Engineer: A lysine juts from a largely hydrophobic, helical face of our target, methyltransferase type 11 from Eubacteriales.

The target sequence is: MEEIVYLNMVKMECNHWWYKGRREIISKLLNLYLSPDMKILDAGCGAGGNMVFLEKYGSVMGIDISPEMVEHCKKIGLMARRESVTRLSFEDQSFDLVLCLDVLEHLENDQKALEELKRVLRPGGLLLITVPSFSWLWGRHDELNQHYRRYDSGELQQILQSAGFQVERSTYFNFFLLPPVWLVRKLGRMLPAFGGKTDFQFGCGRLNLFFYAVMKLEAVLMDYVNLPIGVSQLILARKKESSP

The starting minibinder is: MKEEVRQIQLFFLQEMINATEDEEIKEKLKEVKKKIEEEYTKKTFHAYFDLLREIFEKIQEAEGPTEHAEEEEEVFDFYFGMAGALAKALFPDE

Predicted complex (target, then binder):
């Protein structure tokens, strides 16, 4: 059972429209800001799906709290360690780019995590963060994933600026999903089948291709504009070069 | 792209049908779903958004002023405003 859940999570990262779409968006954004031969940290790397595409930009190290995810990364040839983002073993200023994708909402102390992410990042280095948007979108998904919070308009930007980062870009994604999801919640309750098998059924088949195509459209739109709303938020921030 | 948007609209229509206990709203959702299943045109594309706007407005009237009502309204106005641009892209011949 545990192995089946683990294998399904790995398959989901590889094939599910949400993960594939997020990678599309991140890849388009990073191409505008990156140079070759970067040292990269994926903080909360999961099964390593983002690390694979990041290797074209340089050397990639992953960390995750799940020993199963770290072992999976190692099995497929990726560099990974079991660590918490709130206490990293890396030296100060070791990385040019740090990713922290859908991690902060799981932490009771997101400030401690940001301190560590800033510490390991070189001055002028880049931090890429994704988080769930808007406290008023809180639902069973957040409870099932044991989230502490969702981030309201401008909140993450202010936290990052106070921590010594300059925001280079801020955009939302999953724009087209937000209003229908909200309406479904308000009309009744959204009861995913749980306690049965897994969330594996979500995003299989033809719907997976259709949702992925919509996220690709969003990625194209982001070449021209930042999206002002969405189920998730993306911020690219730069560590300020001046020391305190 | 057109067919992907059609399937997304059908998916959410079915999810709303499953979620609601309001029989009038449920019947309107089923009617729009059937129209989209039968023929996907600019008119049926917009019928989806017209119905979602109607439902959104009914919910806001029923709930009255809430802490988040203004932000929700801004989000939905932007979403509904984008429907026209998407319709032009999907149905360029009207």
């Amino acid at each position: 059972m545990e192995e089946i859940v683990y294998l399904n999570m790995v398959k989901m990262e590889c094939n599910h429209w949400w993960y594939k779409g997020r990678r599309e968006i991140i890849s388009k954004l990073l191409n505008l800001y990156l140079s070759p031969d970067m040292k990269i940290l994926d903080a909360g790397c999961g099964a390593g799906g983002n690390m694979v595409f990041l290797e074209k930009y340089g050397s990639v190290m992953g960390i995750d709290i799940s020993p199963e995810m770290v072992e999976h990364c190692k099995k497929i040839g990726l560099m990974a360690r079991r660590e918490s983002v709130t206490r990293l073993s890396f030296e100060d200023q070791s990385f040019d780019l740090v990713l922290c994708l859908d991690v902060l909402e799981h932490l009771e102390n997101d400030q401690k995590a940001l301190e560590e992410l800033k510490r390991v990042l070189r001055p002028g280095g880049l931090l890429l963060i994704t988080v769930p948007s808007f406290s008023w979108l809180w639902g069973r998904h957040d409870e099932l994933n044991q989230h502490y919070r969702r981030y309201d308009s401008g909140e993450l930007q202010q936290i990052l600026q106070s921590a010594g980062f300059q925001v280079e870009r801020s955009t939302y994604f999953n724009f087209f999903l937000l209003p229908p999801v909200w309406l479904v919640r308000k009309l009744g309750r959204m009861l995913p089948a749980f306690g049965g098998k897994t969330d594996f059924q979500f995003g299989c088949g033809r719907l997976n291709l259709f949702f992925y195509a919509v996220m690709k459209l969003e990625a194209v739109l982001m070449d021209y504009v930042n999206l002002p709303i969405g189920v998730s938020q993306l911020i690219l921030a730069r560590k300020k070069e001046s020391s305190p | 792209m057109k067919e992907e948007v059609r399937q997304i609209q059908l998916f959410f229509l079915q999810e709303m049908i499953n979620a609601t206990e309001d029989e009038e709203i449920k019947e309107k959702l089923k009617e729009v779903k059937k129209k989209i299943e039968e023929e996907y045109t600019k008119k049926t594309f917009h019928a989806y958004f017209d119905l979602l706007r109607e439902i959104f407005e009914k919910i806001q009237e029923a709930e009255g002023p809430t802490e988040h009502a203004e932000e929700e309204e801004e989000v939905f106005d932007f979403y509904f405003g984008m429907a026209g641009a998407l319709a032009k892209a999907l149905f360029p011949d009207e």

Analyst: The structures and binding changes here are all predictions, not measurements. The binder has 94 residues, and every target residue we discuss is numbered above 100, including that lysine, Lys186. Each mutant is compared with the parent sequence, the best design so far, and only an improvement is carried forward.

Engineer: Binder Phe56 touches target Trp182, while Glu71 meets Phe134 and hydrogen-bonds to Trp136. Does Phe56 to Tyr with Glu71 to Tyr strengthen or weaken the complex?

Analyst: It is predicted to do neither, so the parent sequence stays. Tyr56 keeps Trp182, but Tyr71 only grazes Trp136, suggesting that the hydrogen bond is dispensable.

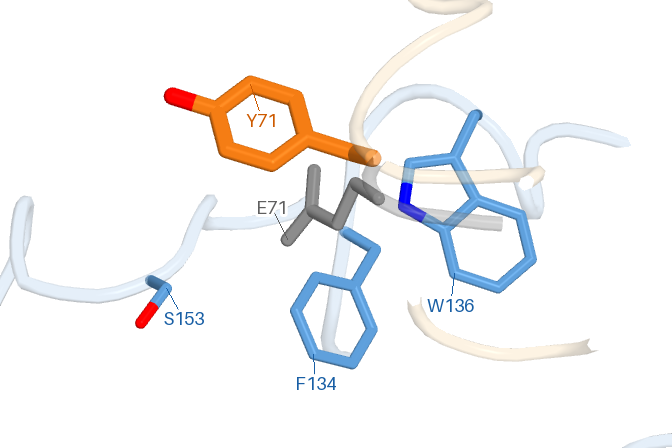
Glu71 to Tyr, with the old side chain gray, the new one orange, and target Phe134, Trp136 and Ser153 blue. Each close-up shows one of several predicted models, with close polar atoms joined by dashes; the text counts only contacts that most of the models share.

Engineer: Phe11 lies against Leu207 and Phe211, and Glu63 forms a salt bridge with Lys186. True or false: Phe11 to Leu with Glu63 to Arg makes a weaker binder.

Analyst: False; predicted binding barely shifts. Leu11 keeps only Leu207, and Arg63 puts positive charge near Lys186. New contacts, Ile59 with Met190 and Gln60 with Trp182, may compensate.

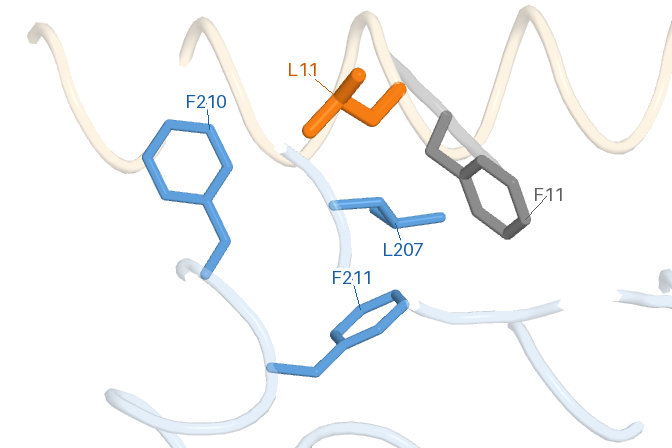
Phe11 to Leu beside target Leu207, Phe210 and Phe211.

Engineer: Val75 touches Trp136 and Ile229; Phe76 touches Pro179, Trp182 and Leu183. Do Val75 to Pro and Phe76 to Asp push affinity up or down?

Analyst: Down, by prediction, and no reliable bound arrangement emerges. Proline may disrupt the binder's fourth helix, and aspartate probably suits that nonpolar patch poorly.

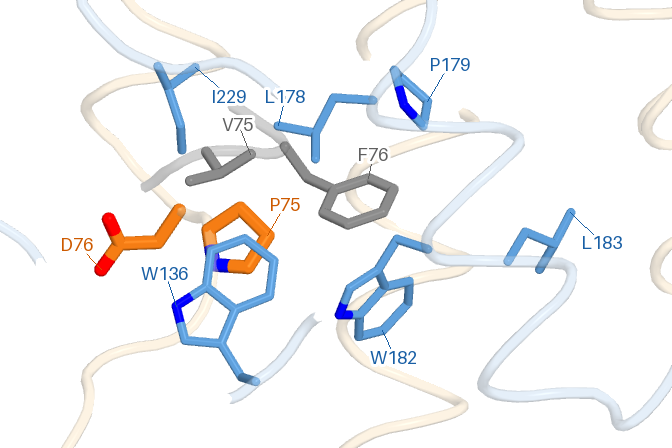
Val75 to Pro and Phe76 to Asp, with target Trp136, Pro179, Trp182 and Ile229.

Engineer: Glu4 rests on Phe210 and Ala213, and Ile25 on Leu187. Is Glu4 to Val with Ile25 to Tyr bad news for binding?

Analyst: No, the prediction is neutral news. Val4 retains Phe210, while Tyr25 has no lasting target contact. The lost contacts may be peripheral.

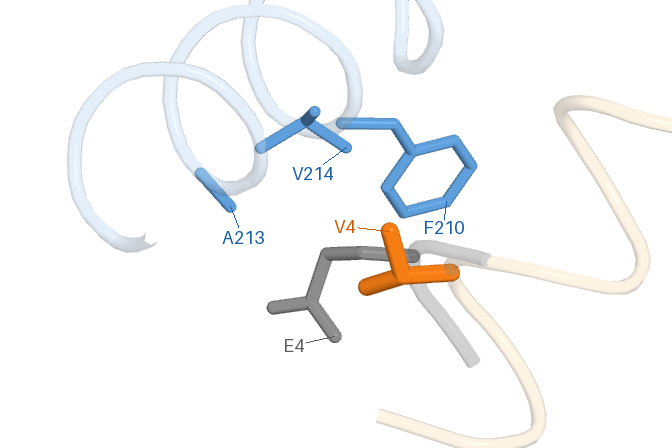
Glu4 to Val near target Phe210, Ala213 and Val214.

Engineer: In the first helix, Ile8 touches Phe210 and Phe211, and Phe12 sits among Leu177, Pro180, Val181 and Phe211. Are Ile8 to Val and Phe12 to Trp expected to enhance or reduce affinity?

Analyst: They are expected to enhance it, and both enter the parent sequence. Val8 keeps the same partners; Trp12 trades Phe211 for Val184 and Phe200. Its larger ring plausibly covers more hydrophobic surface, though neither replacement is tested alone.

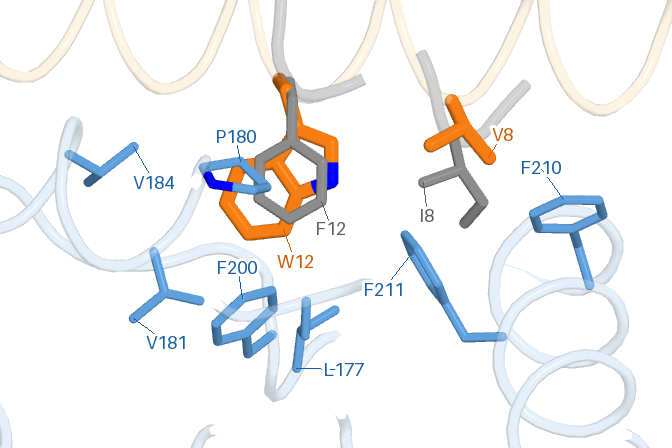
Phe12 to Trp and Ile8 to Val among target Leu177, Val184, Phe200 and Phe210.

Engineer: Glu72 lies against Trp136 and Trp182, while Ala89 has no consistent target partner. Does Glu72 to Leu with Ala89 to Ile do anything to binding at all?

Analyst: Yes, it strengthens modelled binding, and both are kept. Leu72 touches the same tryptophans, Ile89 stays unengaged, and Trp12 picks up Phe211. Those target rings may prefer a nonpolar neighbor, but the credit belongs to the pair.

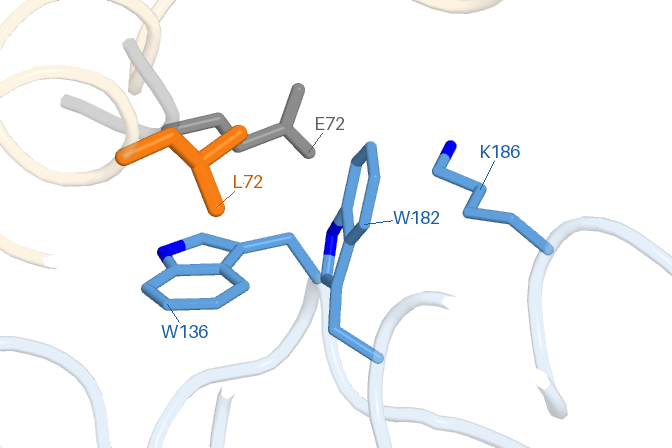
Glu72 to Leu with target Trp136, Trp182 and Lys186.

Engineer: Phe76 covers Pro179, Trp182 and Leu183, and Tyr79 now meets Pro179 and Pro180. Do Phe76 to Ile and Tyr79 to Ala strengthen or weaken the complex?

Analyst: They weaken it greatly in the prediction. Ile76 reaches only Pro179, Ala79 loses touch, and Phe11 leaves Leu207 and Phe211. Removing both rings probably hollows out the interface.

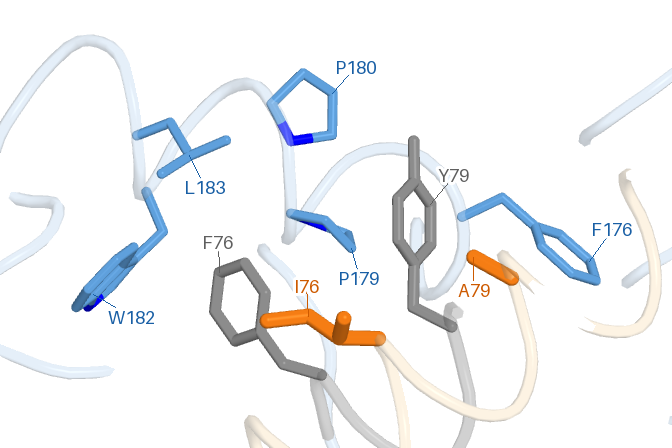
Phe76 to Ile and Tyr79 to Ala opposite target Pro179, Pro180, Trp182 and Leu183.

Engineer: Phe45 has no regular target contact, and Phe78 touches Phe175. True or false: Phe45 to His with Phe78 to Asp makes a weaker binder.

Analyst: False, it is predicted to be stronger, and this mutant becomes the parent sequence. His45 remains unengaged and Asp78 meets Pro228. The binder shifts: Met1 gains Val220 and Leu221, Glu4 moves from Phe210 to Leu217, and Val8 leaves Phe210 and Phe211. The new seating may explain the gain.

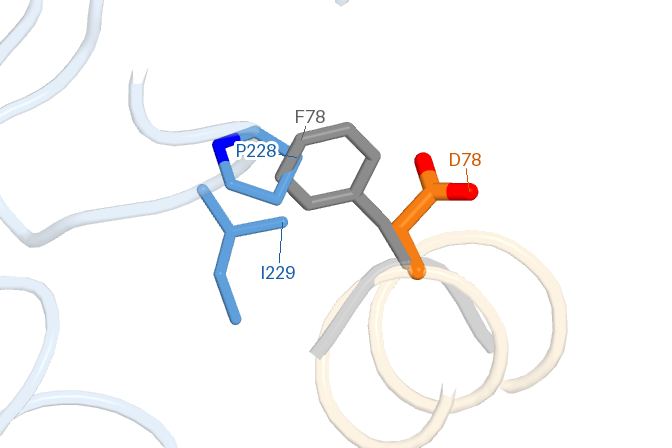
Phe78 to Asp near target Pro228 and Ile229, with the old binder overlaid on the new pose.

Engineer: Phe11 contacts Leu207, Phe210 and Phe211, and Leu86 contacts Leu221. In your opinion, do Phe11 to Trp and Leu86 to Tyr push affinity up or down?

Analyst: Far down, as computed. Trp11 swaps Phe210 for Phe202, and Tyr86 adds Phe175, Phe176 and Leu217. But Met1 and Glu4 lose their recently gained partners, so the bulkier rings may unseat the first helix.

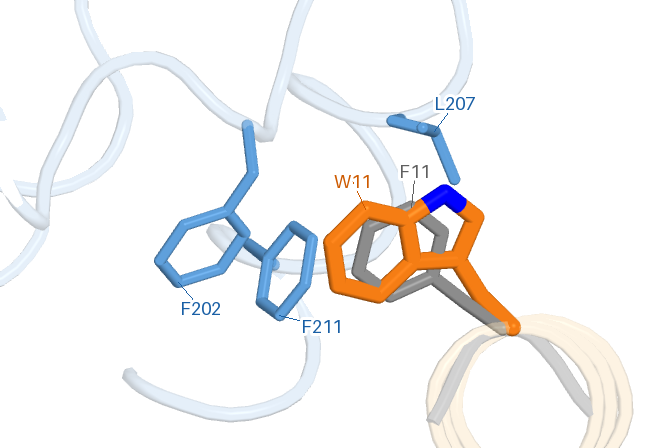
Phe11 to Trp, overlaid on the new pose, with target Phe202, Leu207 and Phe211.

Engineer: His68, in a binder loop, leans on Trp136. Is His68 to Phe bad news for binding?

Analyst: No, good news: predicted binding rises, and the replacement stays. Phe68 keeps Trp136, and Met82 gains Val225. A less polar ring likely fits the tryptophan better.

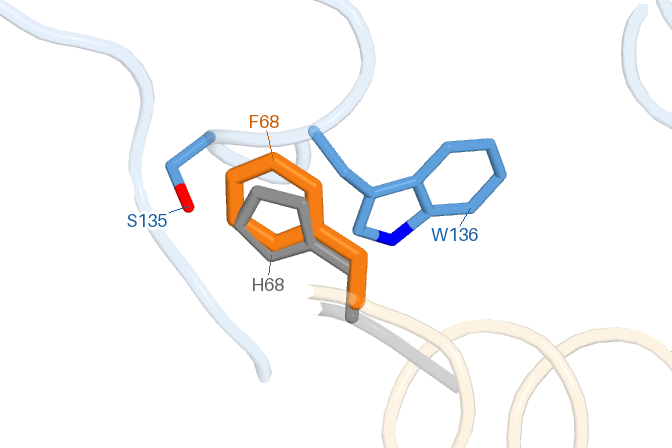
His68 to Phe beside target Ser135 and Trp136.

Engineer: Phe76 still covers Pro179, Trp182 and Leu183, and Asp78 touches Pro228. Should Phe76 to Lys with Asp78 to Met enhance or reduce affinity?

Analyst: It is expected to reduce it sharply. Met78 retains Pro228, but Lys76 finds no stable partner and Val75 loses Phe134. Losing the ring at 76 is the likely cause, although it never changes alone.

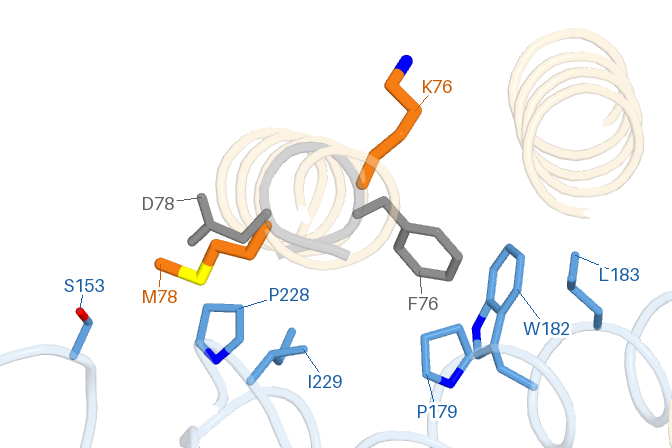
Asp78 to Met and Phe76 to Lys facing target Pro179, Trp182, Leu183 and Pro228.

Engineer: In the third helix, Leu52 touches Leu183, and Ile59 touches Trp182 and Lys186. Do Leu52 to Phe and Ile59 to Tyr do anything to binding?

Analyst: Yes, they weaken predicted binding severely. Phe52 spreads onto Pro179 and Pro180, Tyr59 moves to Leu187, and Phe76 loses Leu183. The added bulk may crowd the central packing.

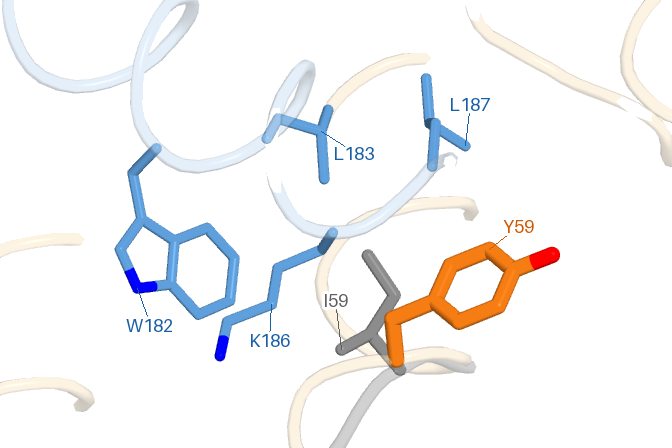
Ile59 to Tyr with target Trp182, Leu183, Lys186 and Leu187.

Engineer: Val5 nestles against Phe176 and Leu217. Does Val5 to Tyr strengthen or weaken the complex?

Analyst: It weakens the modelled complex. Tyr5 meets Val214 instead, and Met1 leaves Val220, Leu221 and Tyr224. The ring seems too large for valine's place.

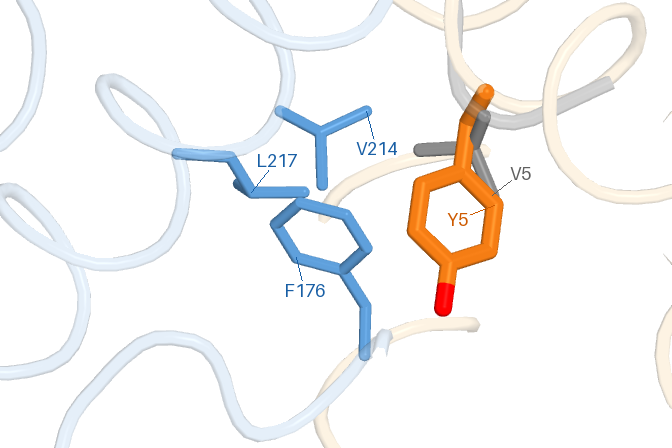
Val5 to Tyr, overlaid on the new pose, near target Phe176, Val214 and Leu217.

Engineer: Glu4 touches Leu217, as does Val5, which also meets Phe176. True or false: Glu4 to Asp with Val5 to Arg makes a weaker binder.

Analyst: True, it is predicted to be much weaker. The binder repositions, with Asp4 on Phe210 and Ala213, Arg5 keeping only Phe176, and Met1 displaced again. A long, charged side chain probably fits poorly at position 5.

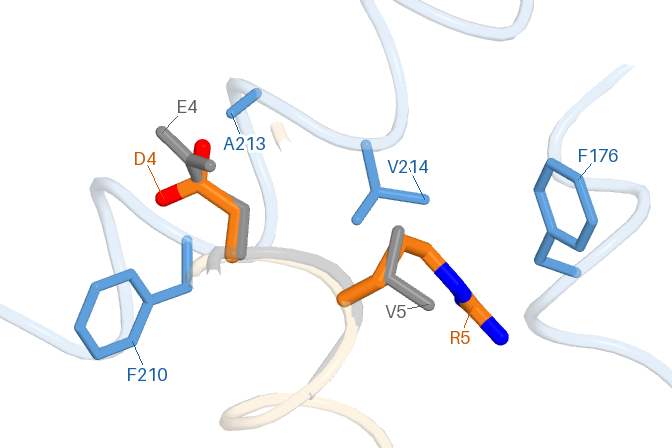
Glu4 to Asp and Val5 to Arg, overlaid on the new pose, with target Phe176, Phe210 and Ala213.

Engineer: With Val5 on Phe176 and Leu217, and Glu63 paired with Lys186, do Val5 to Ile and Glu63 to Lys push affinity up or down?

Analyst: Steeply down, by prediction. Ile5 keeps both partners, Lys63 replaces the salt bridge with like charges, and Ile89 loses a contact with Leu221. Repulsion may contribute, but the earlier mutant carrying Arg63 is neutral, so the contacts don't fully explain this drop.

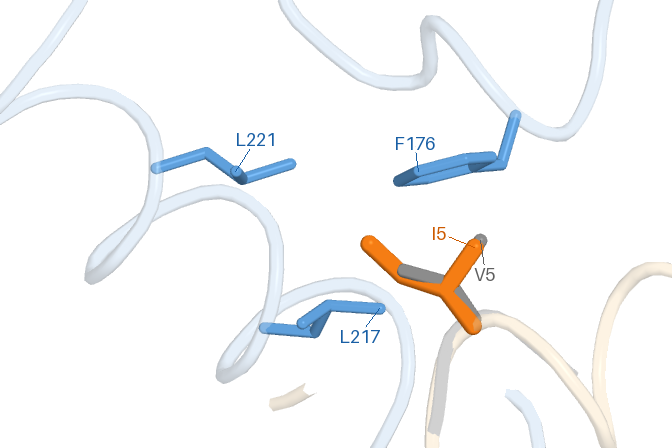
Val5 to Ile among target Phe176, Leu217 and Leu221.

Engineer: Leu72 sits against Trp136 and Trp182. Is Leu72 to Val bad news for binding?

Analyst: No, good news: computed binding rises, and Val72 joins the parent sequence. Its partners are unchanged, so the contacts offer no explanation; perhaps a compact nonpolar group fits more easily.

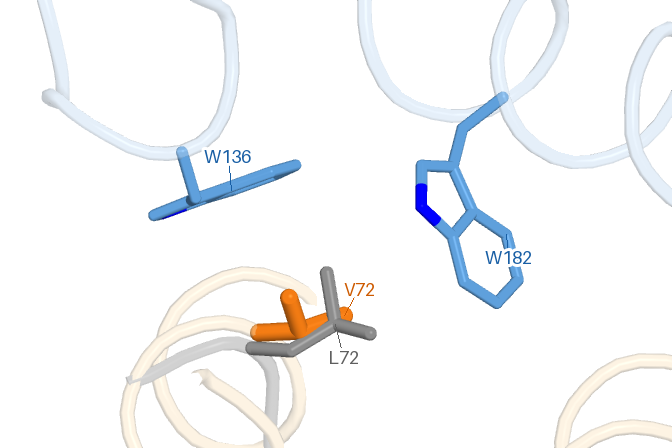
Leu72 to Val beside target Trp136 and Trp182.

Engineer: Leu86 rests on Leu221. Is Leu86 to Lys expected to enhance or reduce affinity?

Analyst: It is expected to reduce it greatly. Lys86 turns to Phe176 and Leu217, and Met1 loses Val220, Leu221 and Tyr224. A charge likely disturbs this hydrophobic cluster.

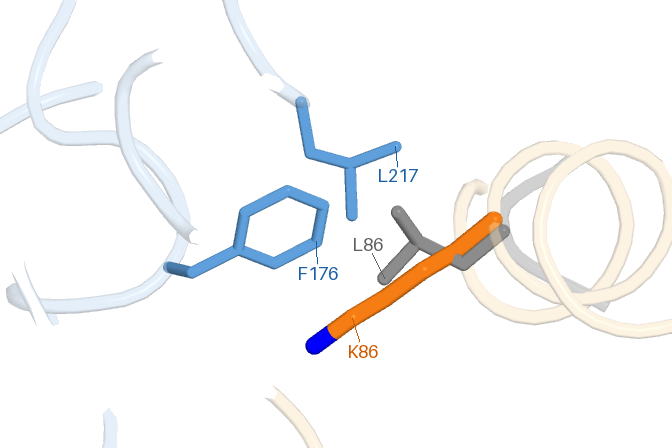
Leu86 to Lys, overlaid on the new pose, near target Phe176 and Leu217.

Engineer: Which design comes out best overall?

Analyst: The mutant carrying Val8, Trp12, His45, Phe68, Val72, Asp78 and Ile89. It is predicted to bind far better than the start, with a confidently modelled interface.

Its sequence is: MKEEVRQVQLFWLQEMINATEDEEIKEKLKEVKKKIEEEYTKKTHHAYFDLLREIFEKIQEAEGPTEFAEEVEEVFDDYFGMAGALAKILFPDE

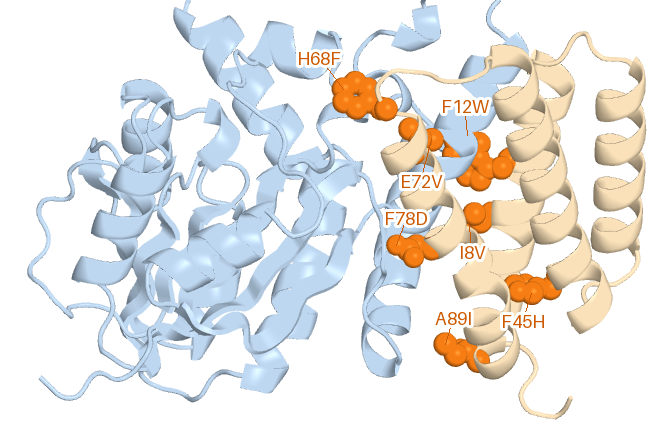
The final complex, with the target pale blue, the binder pale orange, and side chains that differ from the start as orange spheres.

Engineer: What does this target want from a binder?

Analyst: The predictions favor a broad hydrophobic face with closely fitted side chains. At its center they favor aromatics: binder Phe76 against Pro179, Trp182 and Leu183, Tyr79 against Phe175, Pro179 and Ile229, and Trp12 along the helix from Leu177 to Val184, where it also hydrogen-bonds to the backbone of Phe176. Around target Trp136, they favor phenylalanine at 68 and compact valine at 72.

Toward target Leu217 and Leu221, aliphatic Val5 and Leu86 are preferred, with Met1 and Ile89 completing the patch. Glutamate at 63 is the cautious choice opposite Lys186, though the evidence is mixed, and aspartate is accommodated at 78.

The predictions argue against tyrosine or positive charge at 5 and 86, enlarging 52 and 59 together, proline at 75, and stripping the central rings. Most of those warnings come from paired replacements, so individual blame is uncertain. Extra contacts alone are a poor guide, since a bulky residue can gain partners while its neighbors lose theirs.